Researcher: The target is the AA1-like domain-containing protein from Diaporthales, and the binder is a 67-residue minibinder.

Target sequence: MQISLVAGLALIAGAQAHLWSKPAVKLINRPKENVASNYTWTISDWTANCADSGCFSDFNVSAAAWKTSIPAFSASCSAGPEGAAYQRCDILDDEAETHLVSARLLPSNSTEAGAHLAVSYEFVDPNAEGTYWNYTAFADAPYTHAESGSSRFTVTPSQIWGVA

Starting binder, the first template: GSLLVVQVFINIKLGLEIVMLHDVKTDKYYEVKVLGKNVTVTEITKEQQEERIAEIKRKAAEGDDDI

Computed backbone of the complex, before any changes:
Amino acid sequence: MQISLVAGLALIAGAQAHLWSKPAVKLINRPKENVASNYTWTISDWTANCADSGCFSDFNVSAAAWKTSIPAFSASCSAGPEGAAYQRCDILDDEAETHLVSARLLPSNSTEAGAHLAVSYEFVDPNAEGTYWNYTAFADAPYTHAESGSSRFTVTPSQIWGVA
Amino acid sequence: GSLLVVQVFINIKLGLEIVMLHDVKTDKYYEVKVLGKNVTVTEITKEQQEERIAEIKRKAAEGDDDI
Repeated sequence: MQISLVAGLALIAGAQAHLWSKPAVKLINRPKENVASNYTWTISDWTANCADSGCFSDFNVSAAAWKTSIPAFSASCSAGPEGAAYQRCDILDDEAETHLVSARLLPSNSTEAGAHLAVSYEFVDPNAEGTYWNYTAFADAPYTHAESGSSRFTVTPSQIWGVA
Repeated sequence: GSLLVVQVFINIKLGLEIVMLHDVKTDKYYEVKVLGKNVTVTEITKEQQEERIAEIKRKAAEGDDDI
């Protein structure tokens, strides 16, 4: 299902028409178009373990560029313990001054449900100097105690922030 | 134009979009909330806008959908 701000903006066109100037409408519409078109990130080399000091994870996250709107990124992340604030990842691409990637493990009542990962990618809009966006994805992934098998999965961002 | 976008928030799973605006000509602030096809425009104070932005960011960071 696609939800469009353009359709919503048309519903309030009367006395408020000047509030929906062309540039503002374009800014609002781009994030929805990107998310609606199967933009995904790859998590790789996922490890996540619990010890006396808490539960922690390490992984890489990356995405190809999406059209001209969202730059490619690659980062190496550590997250934890559960409930800690976002921790900055190490940027692995050449754009460290225009990218910020951060990760955390959300609070949980039980490790049996797995780790509740949040990853945030913040970048300068390549088409609008002075604007930046934050895309955040959420995923559940297993704690990997003695587990063999896949350490790779994909996530799709579901929250978007923008500052004009 | 006189209308600046201060902040945008989108939650795809909820079908929720929030746009915070500042009209520099009139020095008025607005919150536009879109939920599905329903659009609400509310005039708010600068202080209310700042508090609302902070609350939304905090809830988003915690994975809290009650915004």

Every structure and every binding change discussed here is computed by a model that scores predicted interfaces; none is measured. Trial 1 makes two mutations in the binder, Ile10 to Gln in strand 1 and Glu17 to Val in strand 2. What happens?

Modeller: Predicted affinity decreases, so the template stays. In the template, the binder's Ile10 sits against the target's Pro31 and Ile160 and pairs backbone to backbone with Ile160, while Glu17 forms a salt bridge with the target's Lys32. With both mutations, the model cannot place the binder reliably, so new contacts can't be read. Polar Gln may suit the greasy Pro31 and Ile160 poorly, but the pair isn't separated.

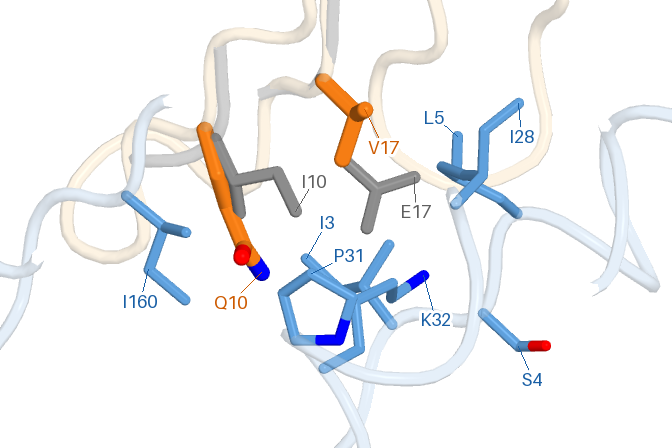
Trial 1, Ile10 to Gln and Glu17 to Val, laid onto the template's pose, with old side chains gray, new ones orange and target residues, including Pro31, Lys32 and Ile160, blue. Here and below, any dashes link polar atoms that lie close in one sampled model; the text counts only contacts that most of the models share.

Researcher: Trial 2 also has Glu17 to Val, now with Val32 to Ile in strand 3. How does that pair do?

Modeller: It is far superior by the score and becomes the template. Val17 gives up the salt bridge with the target's Lys32 and rests on Ile28 instead. Ile32 stays against the target's Trp20, as Val32 did. Elsewhere, the hydrogen bond from Ala61's backbone to Arg104 disappears. The gain may come from more hydrophobic contact, though the trial can't say which mutation matters more.

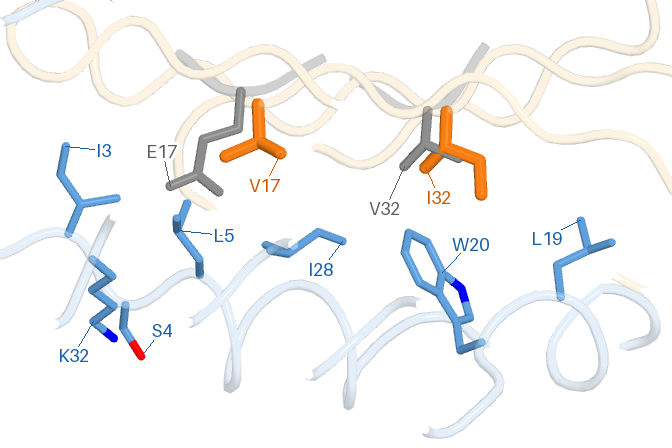
Trial 2, Glu17 to Val and Val32 to Ile, with the target's Trp20, Ile28 and Lys32 among the residues drawn.

Researcher: Trial 3 changes Gly15 to Asp, in strand 2. What does a charge do there?

Modeller: This single mutation is expected to enhance affinity, and it joins the template. Gly15 has no lasting contact with the target; Asp15 forms a salt bridge with the target's Lys32. The binder also shifts, and its Ile10 and Ile12 now both touch Lys32. Opposite charges meeting is the likely reason, with the shift perhaps helping.

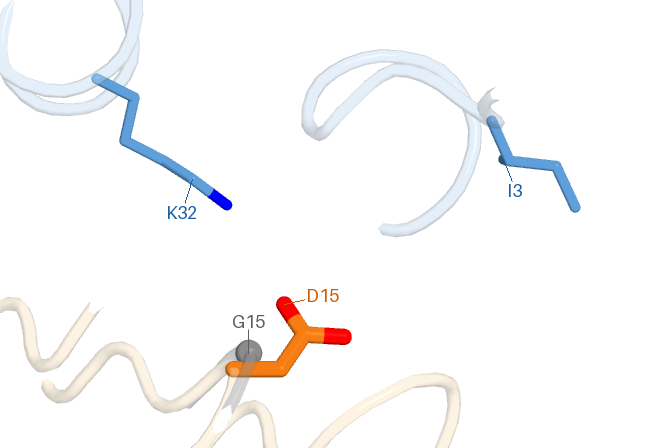
Trial 3, Gly15 to Asp, with the target's Ile3 and Lys32.

Researcher: Trial 4 puts His in place of Gly63, in the loop after the binder's helix. Does it find a partner?

Modeller: No partner can be identified, and predicted affinity decreases sharply. The template is kept. Gly63 makes no steady contact to begin with, and the His63 version has no dependable pose. The contacts therefore don't explain the drop; the bulk of His, where Gly has no side chain, is only a possible cause.

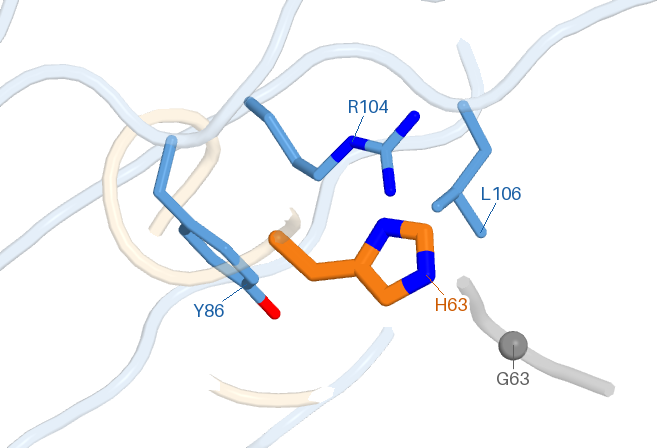
Trial 4, Gly63 to His, laid onto the template's pose near the target's Tyr86, Arg104 and Leu106.

Researcher: Trial 5 combines Leu21 to Glu in strand 2 with Lys57 to Tyr in the helix. What is the result?

Modeller: The pair underperforms badly in silico, leaving the template unchanged. Leu21 lies against the target's Leu19; Glu21 swaps that for a hydrogen bond to His18. Lys57 hydrogen-bonds to the target's Tyr132 and touches Trp161, and Tyr57 keeps only the Trp161 contact. The binder shifts too, losing the backbone pairing between its Val6 and the target's Ala164. Losing that many contacts may outweigh the new ones, but neither mutation can be blamed alone.

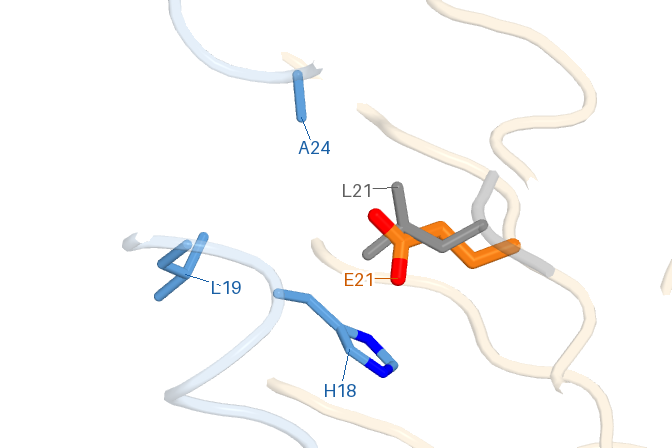
Trial 5, showing Leu21 to Glu with the target's His18, Leu19 and Ala24.

Researcher: Trial 6 turns two neighbors in strand 1 into Leu: Val8 to Leu and Phe9 to Leu. Both stay hydrophobic. Is that enough?

Modeller: Not by the score, which puts the double mutant far below the template, so neither change is carried forward. Val8 touches the target's Ile28, Trp133 and Gly162 and pairs with Gly162 through the backbone. Phe9 faces Gln159 and Trp161. The variant has no trustworthy pose, so its contacts are unknown. Leu lacks the aromatic ring that Phe9 offers Trp161, which may be part of the problem.

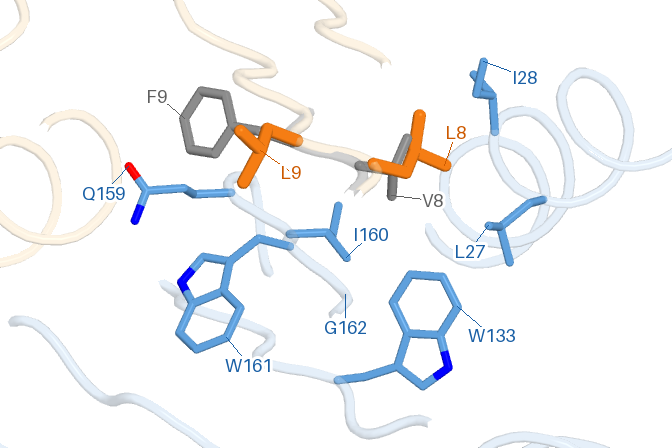
Trial 6, Val8 to Leu and Phe9 to Leu, laid onto the template's pose, with the target's Ile28, Trp133, Gln159, Trp161 and Gly162 among those drawn.

Researcher: Trial 7 has Ile10 to Glu at the end of strand 1 and Ile12 to Leu in the loop that follows. Could Glu10 use the nearby Lys32?

Modeller: The prediction doesn't support that: the pair is expected to reduce affinity greatly, and the template stands. Ile10 touches the target's Pro31, Lys32 and Ile160, while Ile12 touches Lys32, Ser158 and Ile160; both also pair through the backbone, with Ile160 and Ser158 respectively. No reliable pose shows what replaces this. A charged Glu among hydrophobic neighbors is a plausible cause, not an isolated one.

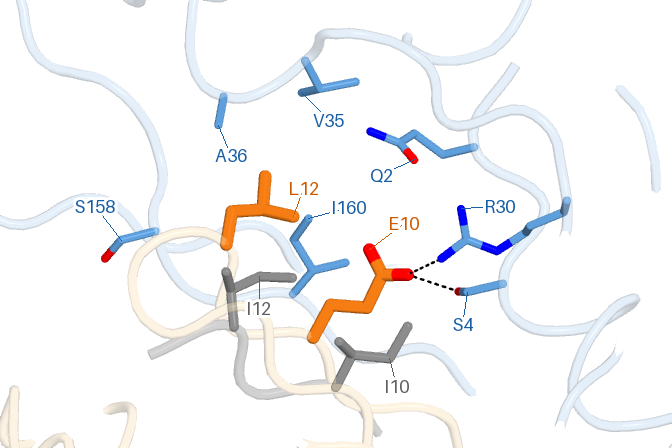
Trial 7, Ile10 to Glu and Ile12 to Leu, with the target's Ser158 and Ile160 among the residues drawn.

Researcher: Trial 8 makes two hydrophobic positions polar, Val8 to His in strand 1 and Ile32 to Gln in strand 3. What follows?

Modeller: A large fall in predicted affinity, and no change to the template. Val8 has its contacts with the target's Ile28, Trp133 and Gly162, and Ile32 sits on Trp20. The model finds no convincing pose for the double mutant. Polar side chains probably fit these hydrophobic surroundings less well, but the two effects can't be divided.

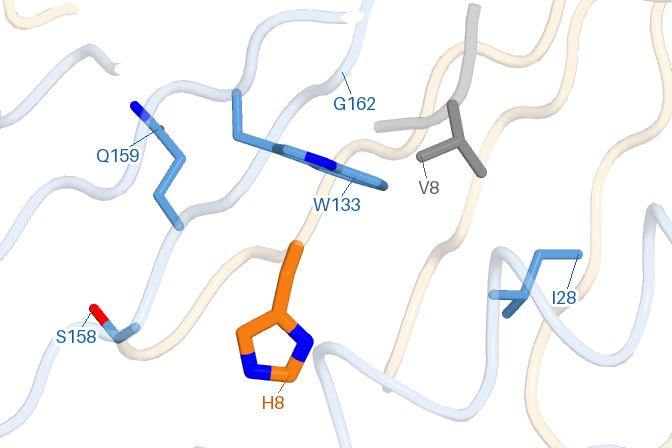
Trial 8, showing Val8 to His laid onto the template's pose, with the target's Ile28, Trp133 and Gly162 among those drawn.

Researcher: Trial 9 is one small step, Val41 to Leu in strand 4. Does the extra length help?

Modeller: By the score it is inferior, so Val41 remains. Val41 touches the target's Gln16, whereas Leu41 reaches Ile12. Meanwhile, strand 1 loses contacts: Val5 with the target's Leu27, and Val8 with Ile28 and Trp133. The larger side chain may disturb how the binder settles, since its own new contact looks reasonable.

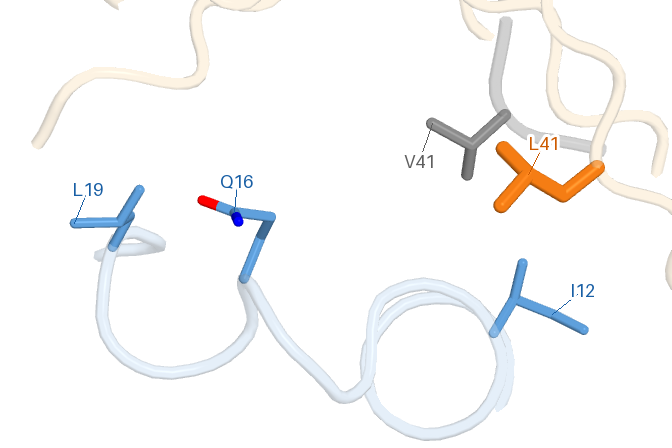
Trial 9, Val41 to Leu, with the target's Ile12, Gln16 and Leu19.

Researcher: Trial 10 trims Val8 to Ala and, in a loop, changes Lys37 to Asp. How does it compare?

Modeller: It falls far short of the template in silico and is not kept. Ala8 retains the backbone pairing with the target's Gly162 but loses the side-chain contacts with Ile28, Trp133 and Gly162. Lys37 touches the target's Ile3, and Asp37 has no lasting contact. Ala is probably too small to fill Val8's place, although the Lys37 change could contribute.

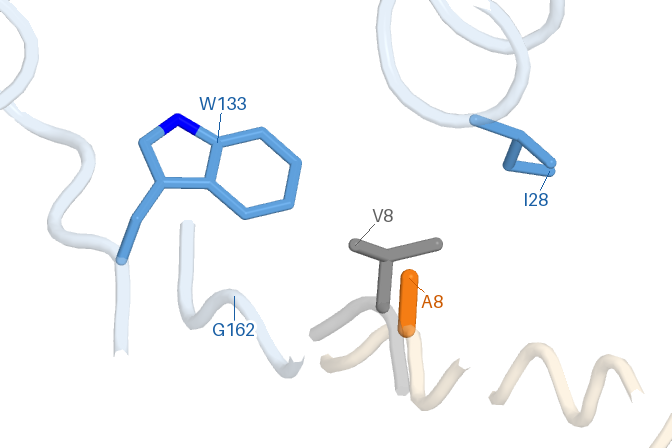
Trial 10, showing Val8 to Ala with the target's Ile28, Trp133 and Gly162.

Researcher: Trial 11 pairs Phe9 to Val in strand 1 with Leu21 to Ile in strand 2. Both new residues are still hydrophobic. What does the model say?

Modeller: Predicted affinity drops steeply, and the template holds. Phe9 lies against the target's Gln159 and Trp161, and Leu21 against Leu19. What the new side chains touch is unclear, because the pose isn't dependable. As the smaller, non-aromatic residue, Val9 may cover Trp161 less well, but Ile21 could share the blame.

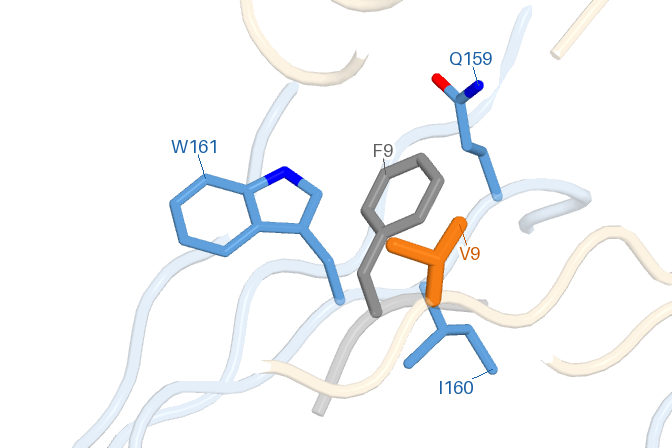
Trial 11, showing Phe9 to Val with the target's Gln159, Ile160 and Trp161.

Researcher: Trial 12 changes Gln7 to Phe in strand 1 and Val34 to Gln in strand 3. One position gains an aromatic ring, the other turns polar. Where does that land?

Modeller: Well above the template: the pair greatly outperforms it in silico and replaces it. Gln7 only grazes the target's Gly162 and Val163, while Phe7 sits firmly against Trp161 and Val163. Val34 has slight contact with the target's Leu5, Leu9 and Trp20, and Gln34 has none that lasts. Val8 loses Ile28 and Ile12 loses Ile160. Phe7's aromatic and hydrophobic contact is the likelier source of the gain, but the mutations aren't tested apart.

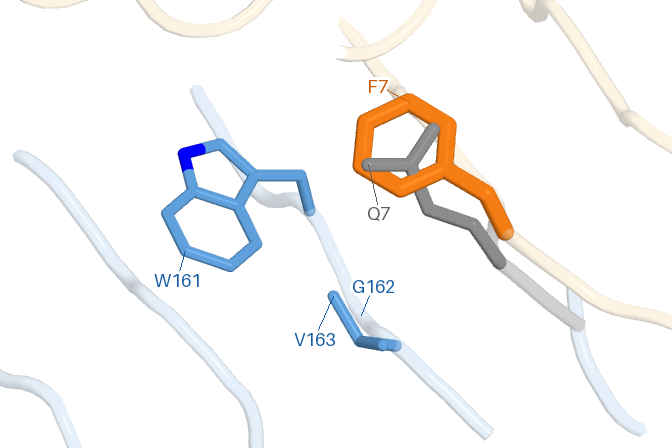
Trial 12, showing Gln7 to Phe with the target's Trp161, Gly162 and Val163.

Researcher: Trial 13 returns to the loop, with Lys37 to Glu alone. Does reversing the charge matter?

Modeller: Hardly: predicted affinity is about level, and the template is retained. Neither Lys37 nor Glu37 holds a steady contact with the target. A hydrogen bond from Ala60's backbone to the target's Gln159 appears, without a visible benefit in the score. A side chain that touches nothing would be expected to matter little.

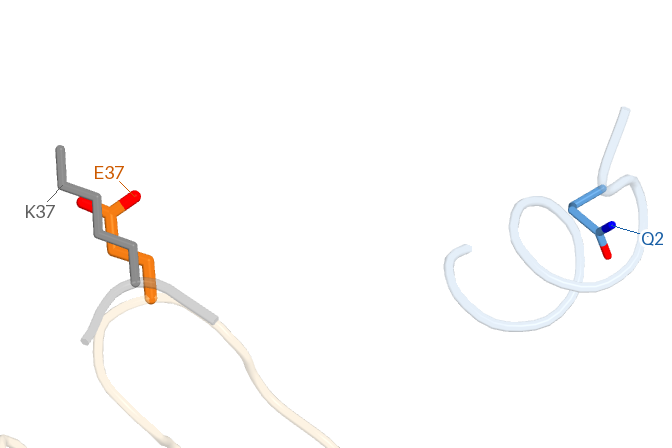
Trial 13, Lys37 to Glu, with the target's Gln2.

Researcher: Trial 14 alters both aromatic residues of strand 1, Phe7 to Arg and Phe9 to Tyr. What becomes of them?

Modeller: Together they are expected to reduce affinity, so both Phe residues stay. Arg7 keeps the target's Val163 but loses Trp161. Tyr9 keeps Gln159 and Trp161 and even adds a hydrogen bond to Gln159. Elsewhere, Ile56 gains Trp161 and Ala61 loses Tyr86. The lost Phe7 contact with Trp161 may explain the decline, though Tyr9 isn't cleared.

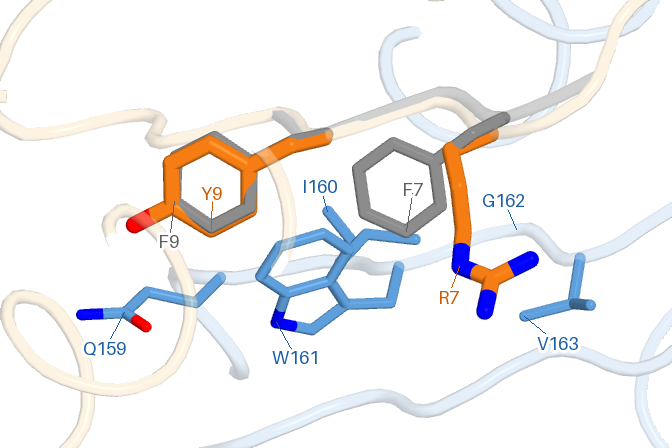
Trial 14, Phe7 to Arg and Phe9 to Tyr, with the target's Gln159, Trp161 and Val163 among the residues drawn.

Researcher: Trial 15 replaces Glu62 with Ile, near the end of the helix. Does the contact there survive?

Modeller: It does, yet the mutant is inferior by the score and the template is unchanged. Glu62 and Ile62 both form a hydrogen bond to the target's Arg104 through the backbone, which doesn't depend on the side chain. The listed contacts don't explain the loss; removing a negative charge near Arg104 is one possibility.

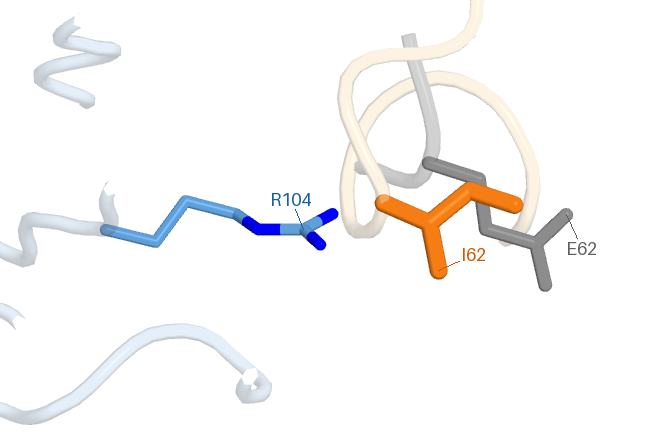
Trial 15, Glu62 to Ile, with the target's Arg104.

Researcher: Trial 16 combines Phe9 to Gln in strand 1 with Asp23 to Tyr in strand 2. What does the model predict?

Modeller: A severe loss of predicted affinity, with the template kept. Phe9's contacts with the target's Gln159 and Trp161 vanish, and Gln9 makes no steady ones. Position 23 has none before or after. The binder also adopts a different pose, so the damage extends beyond one side chain. Replacing a hydrophobic ring with polar Gln probably contributes.

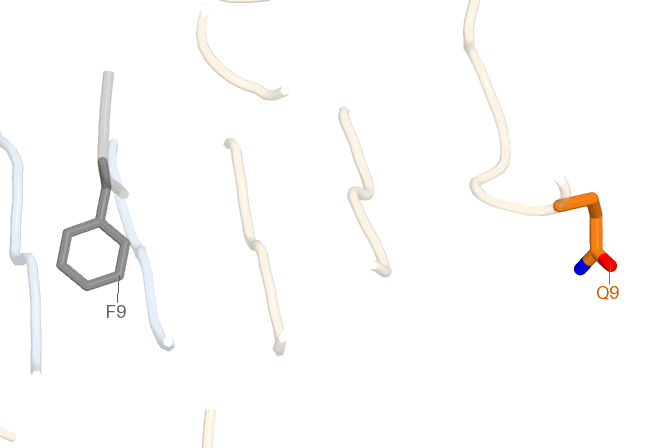
Trial 16, showing Phe9 to Gln with the old binder laid onto the new pose, where no target residue is close enough to be drawn.

Researcher: Trial 17 brings back Ile10 to Glu, this time beside Asn11 to Asp. Does the new partner change the picture?

Modeller: The pair still underperforms the template, which remains in place. Glu10 keeps the backbone pairing with the target's Ile160, but the side-chain contacts with Ile28, Pro31, Lys32 and Ile160 are gone. Asn11 barely meets Ser158 and Gln159; Asp11 hydrogen-bonds to Gln159 and lies against it. The binder shifts, and Val5 loses Ala24 while Phe9 loses Gln159. Losing Ile10's hydrophobic contacts seems the likeliest cost.

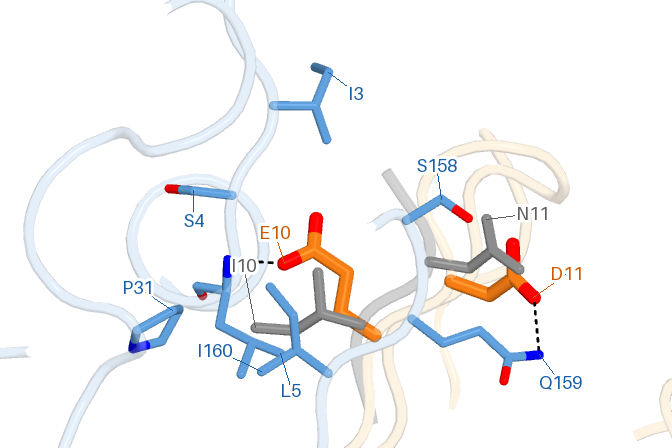
Trial 17, Ile10 to Glu and Asn11 to Asp, with the target's Pro31, Ser158, Gln159 and Ile160 among the residues drawn.

Researcher: Trial 18 is Lys37 to Arg, which keeps the positive charge. Any difference?

Modeller: Essentially none in predicted affinity, and the template stays. Neither side chain touches the target steadily, and the Ala60 backbone hydrogen bond to Gln159 appears here too. This fits a position that is loosely involved at most.

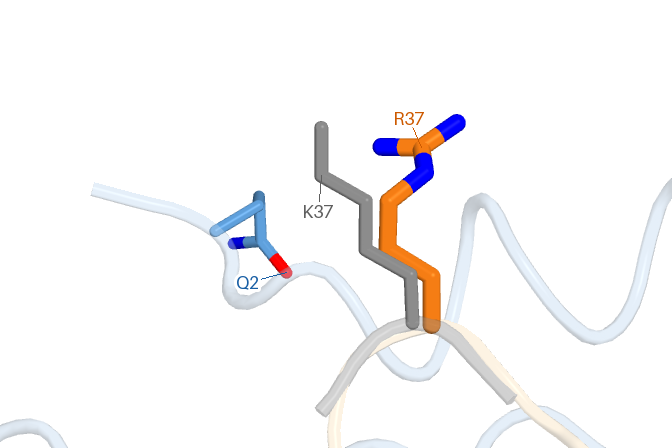
Trial 18, Lys37 to Arg, with the target's Gln2.

Researcher: Which design is the overall best?

Modeller: The one from trial 12, predicted to be far better than the start. It carries Phe7, Asp15, Val17, Ile32 and Gln34.

Final binder: GSLLVVFVFINIKLDLVIVMLHDVKTDKYYEIKQLGKNVTVTEITKEQQEERIAEIKRKAAEGDDDI

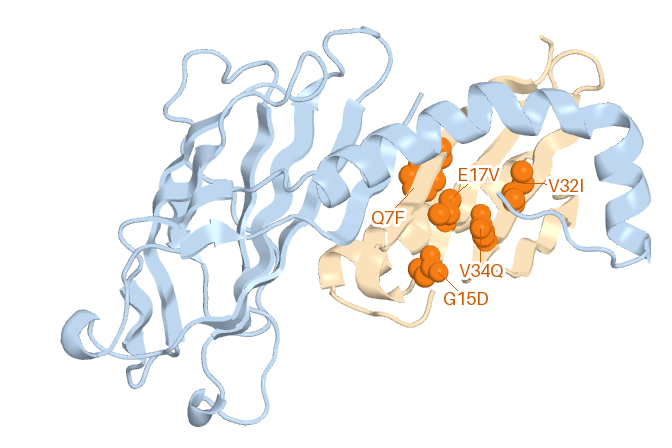
The whole final complex, with the target pale blue, the binder pale orange and the side chains that differ from the start as orange spheres.

Researcher: What does this target want from a binder?

Modeller: The predictions favor a hydrophobic strand 1 paired by its backbone with the target's strand from Ser158 to Ala164. Phe is favored at 7 and 9, against Trp161; at 9, Leu, Val, Tyr and Gln all appear only in losing pairs. Position 8 favors Val over Leu, His or Ala, again judged only in pairs. Position 10 favors Ile, near Ile28, Pro31 and Ile160, over Gln or Glu.

Around that strand, Val17 meets Ile28 and Ile32 meets Trp20, both from a winning pair. Asp15 has the clearest support for a charge, since it is tested alone and reaches Lys32. Lys57, touching Tyr132 and Trp161, and Leu21 are best left as they are, though their changes are never isolated.

What to avoid is polar or charged side chains on the hydrophobic patches, and casual changes at Val41, Glu62 and Gly63, where single mutations lose even when the contacts don't say why. Position 37 tolerates Glu or Arg, so it offers freedom rather than predicted affinity.